Let's begin with the surface that the binder covers: an exposed strand, the loop that follows it, and the start of a helix. It belongs to our target, a DUF6438 domain-containing protein from Acinetobacter, and it offers both backbone groups for hydrogen bonding and nonpolar side chains.

Here is the target: MSYPDQNRIVEETISYSTSRCFGACPVYSVTIQPSGAVHFNGERFTKVVGEQDIIVSPGIYKKLSSQLSRYKPAPGKVENNYNCVNKATDHQTVSFVWTDKSGVETKLDHYMGCMNSSDKSFNQFIEQLPEMLGINDLIR

And here is our starting design, an 84-residue minibinder: MLSKKEKRKKIEEAIKPVAQKYKKAFKEDEDVIINYNAMVDIVAKFIDENLSKKEAKILKKELKKNAKLFNKIFIKEMLKALKQ

Predicted starting complex, target first:
């Protein structure tokens, strides 16, 4: 199958988290359910430190899931972009986890310092996630 | 004078019609986001529009004081409304 099953997409929990850096980088995690329930946890250098729940339309989950699908590893696999050729130092890693109904986790660790054209495109998408999920005011 | 239990119940009763009002927007508009502060503003507006000035003042104070609790109730009511 060259594209994912639509019913499976709407059933997974999607989360992402940011790593520490040497500077004042925001460290936080976000989980979004297919229902549109969003859970934010700010850890360091975020405007809000601690947990906050918000609700967004289920269409936001569908948009996120669809836009992430090209980067998603095969079910149950863990992948990263650490082998990229053109790297900058001292950037965050953003880690994505898809958890299906059976509890199977699919993971992607994306280093933001990778400067290849495909990695730059994904970096731009990742930078838009706080606004897409309504959490930008919690971070800055 | 309203007790704490009576204030909470009245705020919960205000949350239900607000959730029903936003149900349609959530189903039709993929860009709707209701965060913590938006929930407080939306419920406070409903309270102002539907209750006396004196009662609305009392309930809005309680809503803001316990906003974390009422946000959880609001999300529960929204999810329930979306299943309909």
């Amino acid at each position: 199958m060259s594209y994912p099953d639509q019913n499976r997409i709407v059933e997974e929990t999607i989360s992402y988290s940011t790593s520490r850096c040497f500077g004042a980088c925001p460290v936080y995690s976000v989980t979004i359910q297919p229902s549109g329930a969003v859970h934010f946890n700010g850890e360091r250098f975020t405007k809000v430190v601690g947990e906050q729940d918000i609700i967004v339309s289920p269409g936001i989950y569908k948009k996120l899931s669809s836009q992430l699908s090209r980067y998603k590893p095969a079910p149950g696999k863990v992948e990263n972009n650490y082998n990229c050729v053109n790297k900058a130092t001292d950037h965050q890693t953003v880690s994505f986890v898809w958890t299906d109904k059976s509890g199977v986790e699919t993971k992607l660790d994306h280093y933001m310092g990778c400067m290849n054209s495909s990695d730059k495109s994904f970096n731009q998408f990742i930078e838009q996630l706080p606004e897409m999920l309504g959490i930008n005011d919690l971070i800055r | 004078m309203l007790s704490k239990k009576e204030k909470r119940k009245k705020i919960e009763e205000a949350i239900k019609p607000v959730a029903q009002k936003y149900k349609k927007a959530f189903k039709e508009d993929e860009d709707v986001i209701i965060n913590y502060n938006a929930m407080v503003d939306i419920v406070a507006k409903f309270i102002d529009e539907n209750l006396s000035k004196k009662e609305a003042k009392i309930l809005k104070k309680e809503l803001k004081k316990n906003a974390k609790l009422f946000n959880k109730i609001f999300i529960k009511e929204m999810l329930k409304a979306l299943k309909q």

Nothing here comes from an assay; the structures and the effects on binding are all a model's predictions.

The binder lays a loop along this surface, with the backbones of its Val32 and Ile34 hydrogen-bonded to those of target Ser57 and Ile55. Side chains from its first and fourth helices gather around that same Ile55. We compare each mutant with the parent, meaning the best design so far.

We start with Leu79Asp, in the binder's fourth helix, where the leucine rests against target Ser35 and Ile55. Once this mutation is introduced, the design is predicted to become a far weaker binder. The model can no longer place it reliably, probably because a charged carboxylate is a poor partner for isoleucine. We keep the leucine.

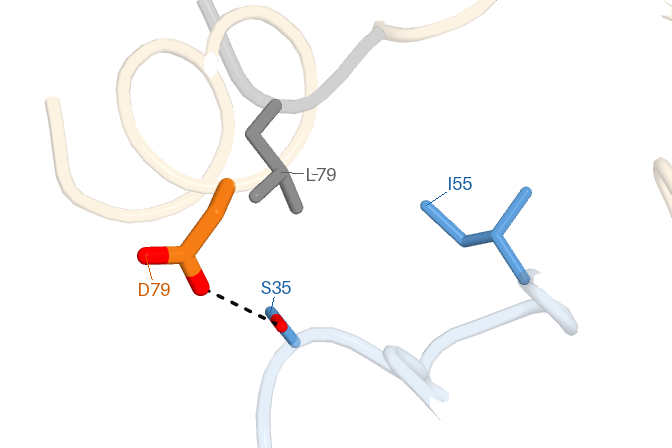
Leu79Asp beside target Ser35 and Ile55, with the old side chain in gray, the new one in orange and target residues in blue. In every panel, a dashed line is a polar contact in that particular model; the description keeps to bonds found in a majority of the models.

Tyr22Asn changes a first-helix residue that has no lasting contact with the target. If the binder undergoes this mutation, the complex is expected to form far less readily. No dependable arrangement of the two proteins emerges. Interface contacts don't explain that, though the ring may support the binder's own fold.

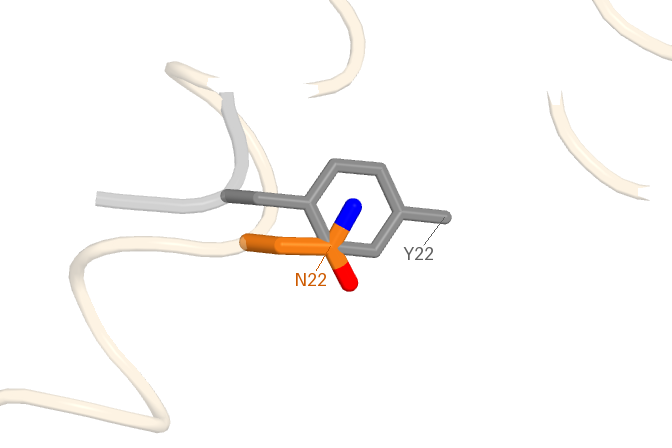
Tyr22Asn, with no target residue near enough to show.

Now to the loop, and Val32Met, at the position whose backbone pairs with target Ser57. This mutation is expected to improve binding, so the mutant becomes our parent. Methionine keeps the backbone bond, while binder Glu30 gains one to the backbone of target Ile60 and binder Leu79 loses touch with target Ser35. Perhaps a side chain that doesn't branch next to the backbone lets the loop settle more comfortably.

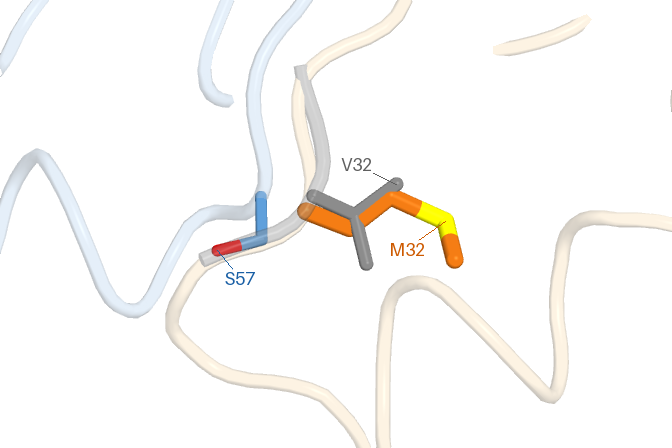
Val32Met next to target Ser57.

Next door, Asp31Gly removes a side chain from a residue that only grazes target Ser57, Ile60 and Lys63. Once glycine is in place, the design becomes a weaker binder in the model, and we keep aspartate. Glycine still brushes Ser57 and Ile60, but binder Glu30 loses its hydrogen bond to Ser57. The added flexibility may loosen the loop.

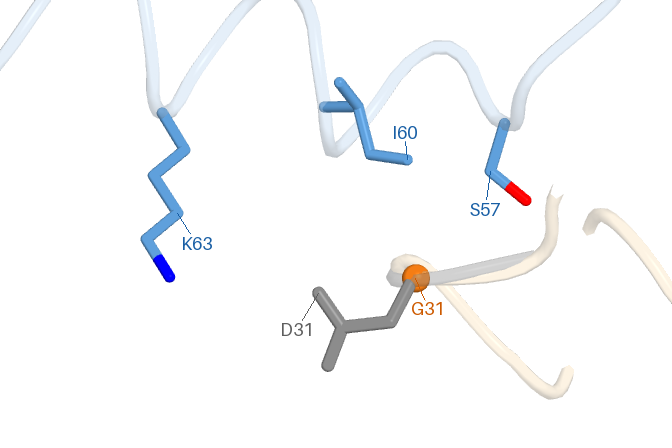
Asp31Gly with target Ser57, Ile60 and Lys63.

Phe74Val replaces a fourth-helix ring that lies against target Ile55. With this mutation, the complex is predicted to form much less readily. The binder's position becomes uncertain, plausibly because valine leaves a hollow where the helix meets the target and the rest of the binder.

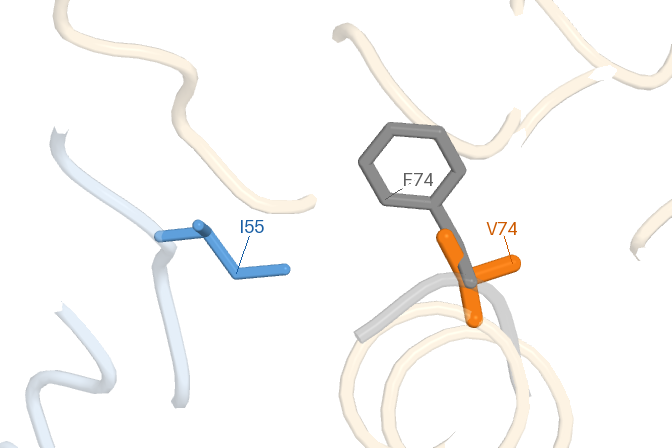
Phe74Val beside target Ile55.

Tyr36Phe takes just the hydroxyl off a second-helix residue that leans on target Gln52. It is expected to weaken binding greatly. The remaining ring hardly reaches Gln52, which suggests that a polar tip helps hold this side chain beside the glutamine.

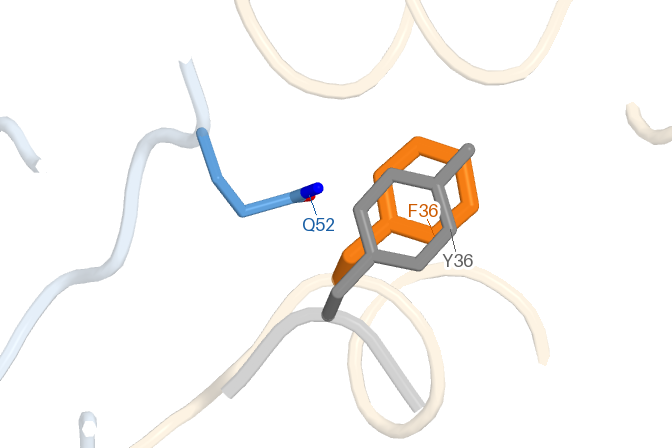
Tyr36Phe beside target Gln52.

Back in the first helix, Phe26Trp enlarges a ring that spans target Ile55, Val56 and Ser57. Once tryptophan is introduced, the predicted grip on the target is far weaker. We get no trustworthy placement of the binder, and the likely reading is that the space fits phenylalanine with little to spare.

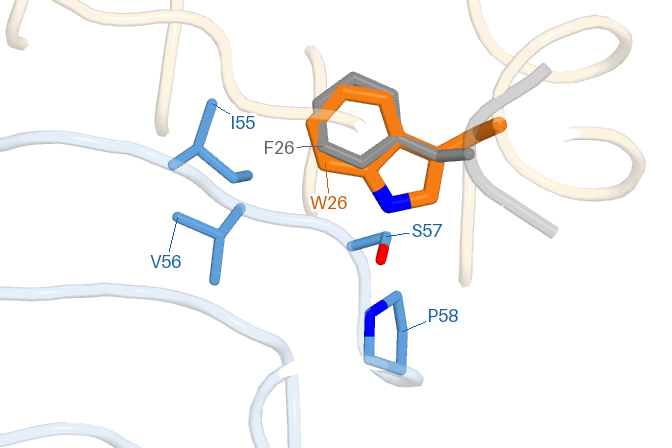
Phe26Trp with target Ile55, Val56, Ser57 and Pro58.

Leu82Lys sits near the binder's C terminus, where the leucine makes only glancing contact with target Ser35 and Ile55. If the binder takes this mutation, the modelled complex forms far less readily. Its geometry is left unresolved. The leucine may close off the nonpolar cluster around Ile55, a job poorly suited to a charged residue.

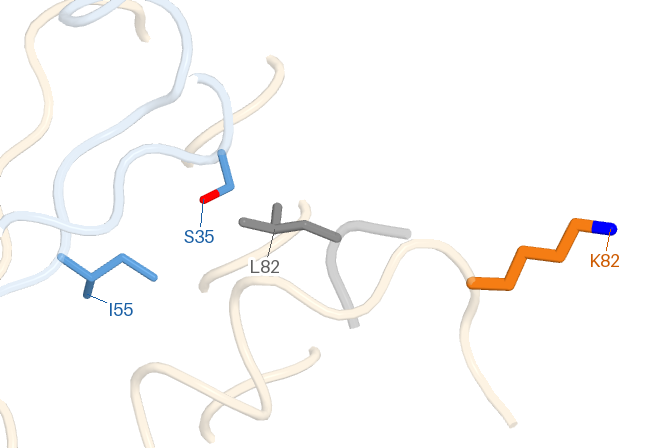
Leu82Lys laid onto the parent's pose, with target Ser35 and Ile55.

Asn35Tyr changes a binder loop residue that sits against target Ile54. This is expected to weaken binding severely, and the model finds no convincing way to seat the mutant. A ring can be a good partner for isoleucine, but here it may be too bulky, or the loop may depend on asparagine for its shape.

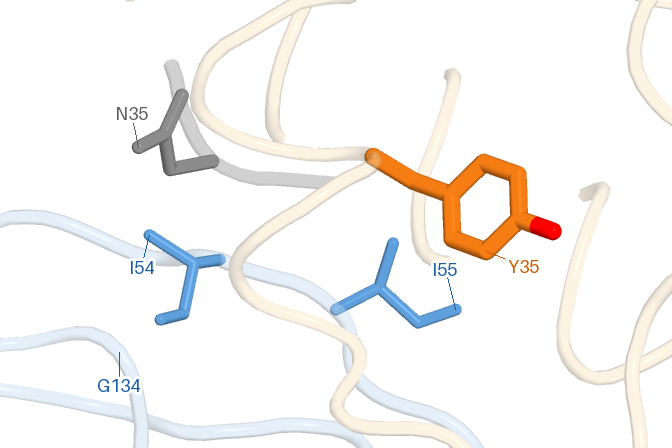
Asn35Tyr laid onto the parent's pose, with target Ile54, Ile55 and Gly134.

We return to binder position 79 with Leu79Phe. In the current parent, the leucine touches target Ala37 and Ile55. Once phenylalanine takes over, the design is computed to be a much weaker binder, with no well-defined bound position. Since aspartate also fares badly, the site probably selects for size and shape as well as nonpolar character.

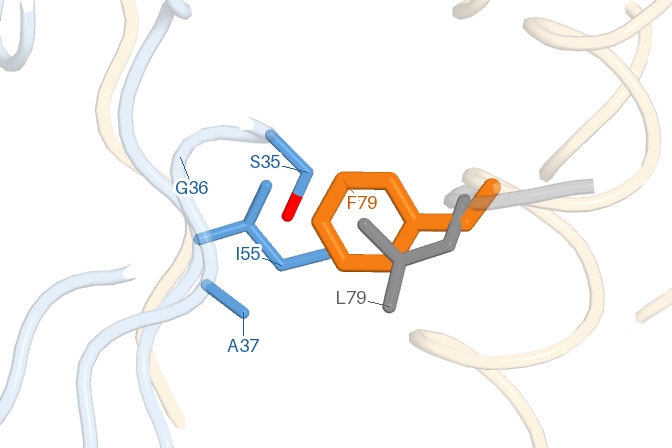
Leu79Phe with target Ser35, Gly36, Ala37 and Ile55.

Asp29Asn removes a charge from the binder's loop, at a residue that just skims target Ser57 in this parent. If the binder undergoes it, the complex is predicted to form about as readily as before. Asn29 makes a backbone hydrogen bond to Ser57, with no evident benefit. The charge seems dispensable, and the parent stays as it is.

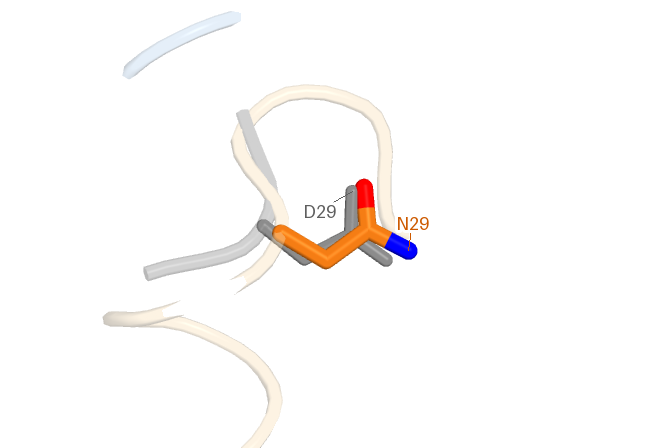
Asp29Asn, with no target residue close enough to be drawn.

Ile75Ala shortens a fourth-helix side chain that reaches across target Asp53, Ile54 and Ile55. It is expected to weaken binding sharply. The model loses any clear picture of the complex, presumably because a methyl group cannot cover that stretch of strand.

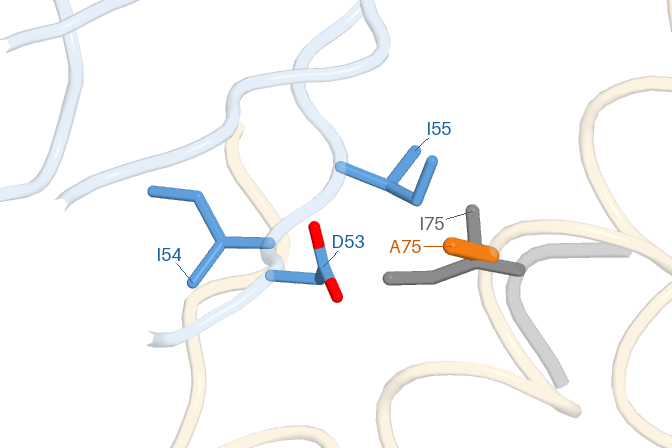
Ile75Ala with target Asp53, Ile54 and Ile55.

Ala44Ser adds a hydroxyl in the second helix, at a position with no consistent target contact. Once it is introduced, the design is predicted to become a tighter binder, and we carry it forward as the parent. The serine makes no steady contact either. Elsewhere, binder Met39 now meets target Ile54, and binder Asn71 settles against target Asp53. Binder Met32 gains a further hydrogen bond to target Ser57, while binder Glu30 loses its own. The effect looks indirect, perhaps a small shift in how the helices sit.

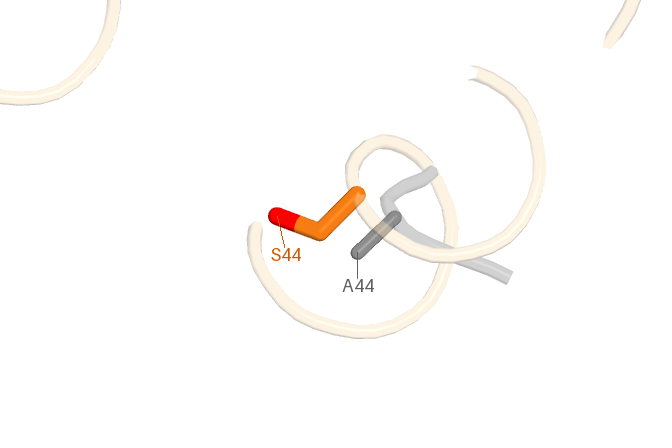
Ala44Ser, with no target residue within drawing range.

On this new parent we meet Asp31Gly again, with the aspartate lightly touching target Ser57 and Ile60. If the binder undergoes the mutation now, the complex is expected to form far less readily. Those light touches remain, and binder Asn35 gains contact with target Ile54, but the new packing by binder Met39 and Asn71 disappears. Again, a looser loop is a plausible cause.

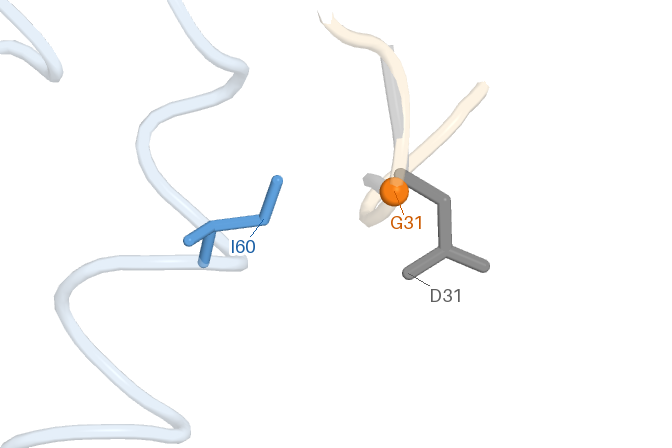
Asp31Gly beside target Ile60.

Lys72Tyr replaces a fourth-helix lysine that only just reaches target Asp53. This mutation is expected to weaken binding by a wide margin. Tyrosine finds no steady partner on the target, binder Met32 loses its extra hydrogen bond, and the packing by binder Met39 and Asn71 is lost too. The lysine's positive charge may favor the nearby aspartate even without close contact.

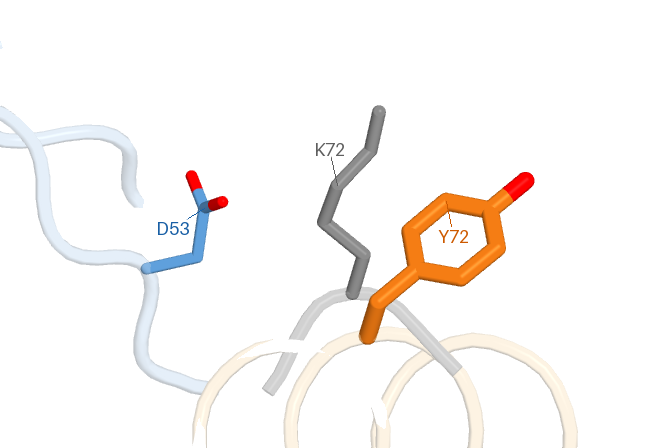
Lys72Tyr beside target Asp53.

Tyr36Gln exchanges the ring lying against target Gln52 for an amide. Once it is introduced, the design is predicted to be neither a tighter nor a weaker binder, so we keep tyrosine. Glutamine maintains the contact with Gln52. Binder Asn35 picks up target Ile54, and binder Lys68 bonds to the backbone of target Glu51, while binder Met39 and Asn71 give up their packing. Set beside Tyr36Phe, admittedly made on an earlier parent, this suggests that a polar end matters more here than a ring.

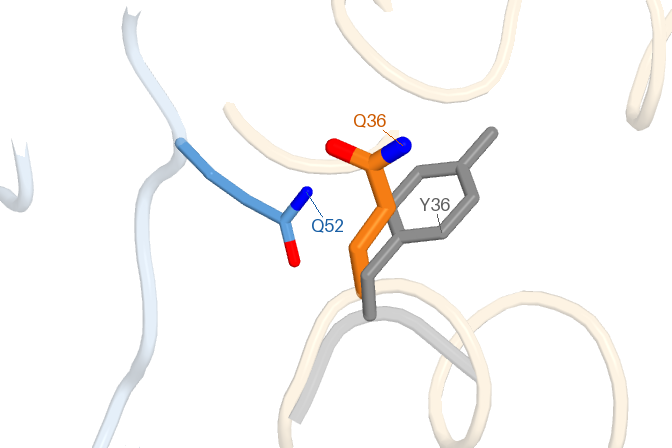
Tyr36Gln beside target Gln52.

Our best design, then, is Val32Met+Ala44Ser. It is predicted to bind far better than the starting design, and its interface is modelled with confidence.

Here is its sequence: MLSKKEKRKKIEEAIKPVAQKYKKAFKEDEDMIINYNAMVDIVSKFIDENLSKKEAKILKKELKKNAKLFNKIFIKEMLKALKQ

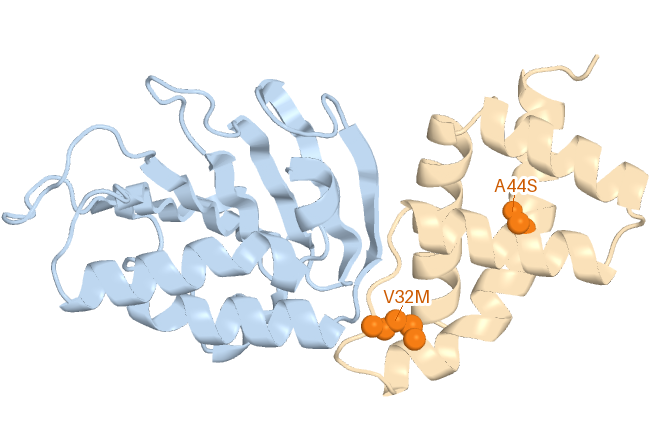
The whole final complex, with the target in pale blue, the binder in pale orange, and the side chains of Met32 and Ser44 as orange spheres.

So what does this target want? The predictions favor a binder loop that pairs backbone to backbone, through Glu30, Met32 and Ile34, with target Ile60, Ser57 and Ile55. Around it they favor closely fitted nonpolar side chains: binder Phe26, Ile75, Met78 and Leu79 surrounding target Ile55, binder Ile33 against target Val56 and Ile60, and binder Met39 against target Ile54.

At the polar edge, they favor tyrosine or glutamine at binder position 36, facing target Gln52, with binder Asn71 and Lys72 near target Asp53. They also favor serine at binder position 44, and keeping Tyr22, Asn35, Phe74 and Leu82, although none of these holds a steady target contact in the final design.

What the predictions warn against is glycine at binder position 31, a ring at 35 or 72, a purely nonpolar ring at 36, and any of the tested ways of charging, shrinking or enlarging the side chains around target Ile55.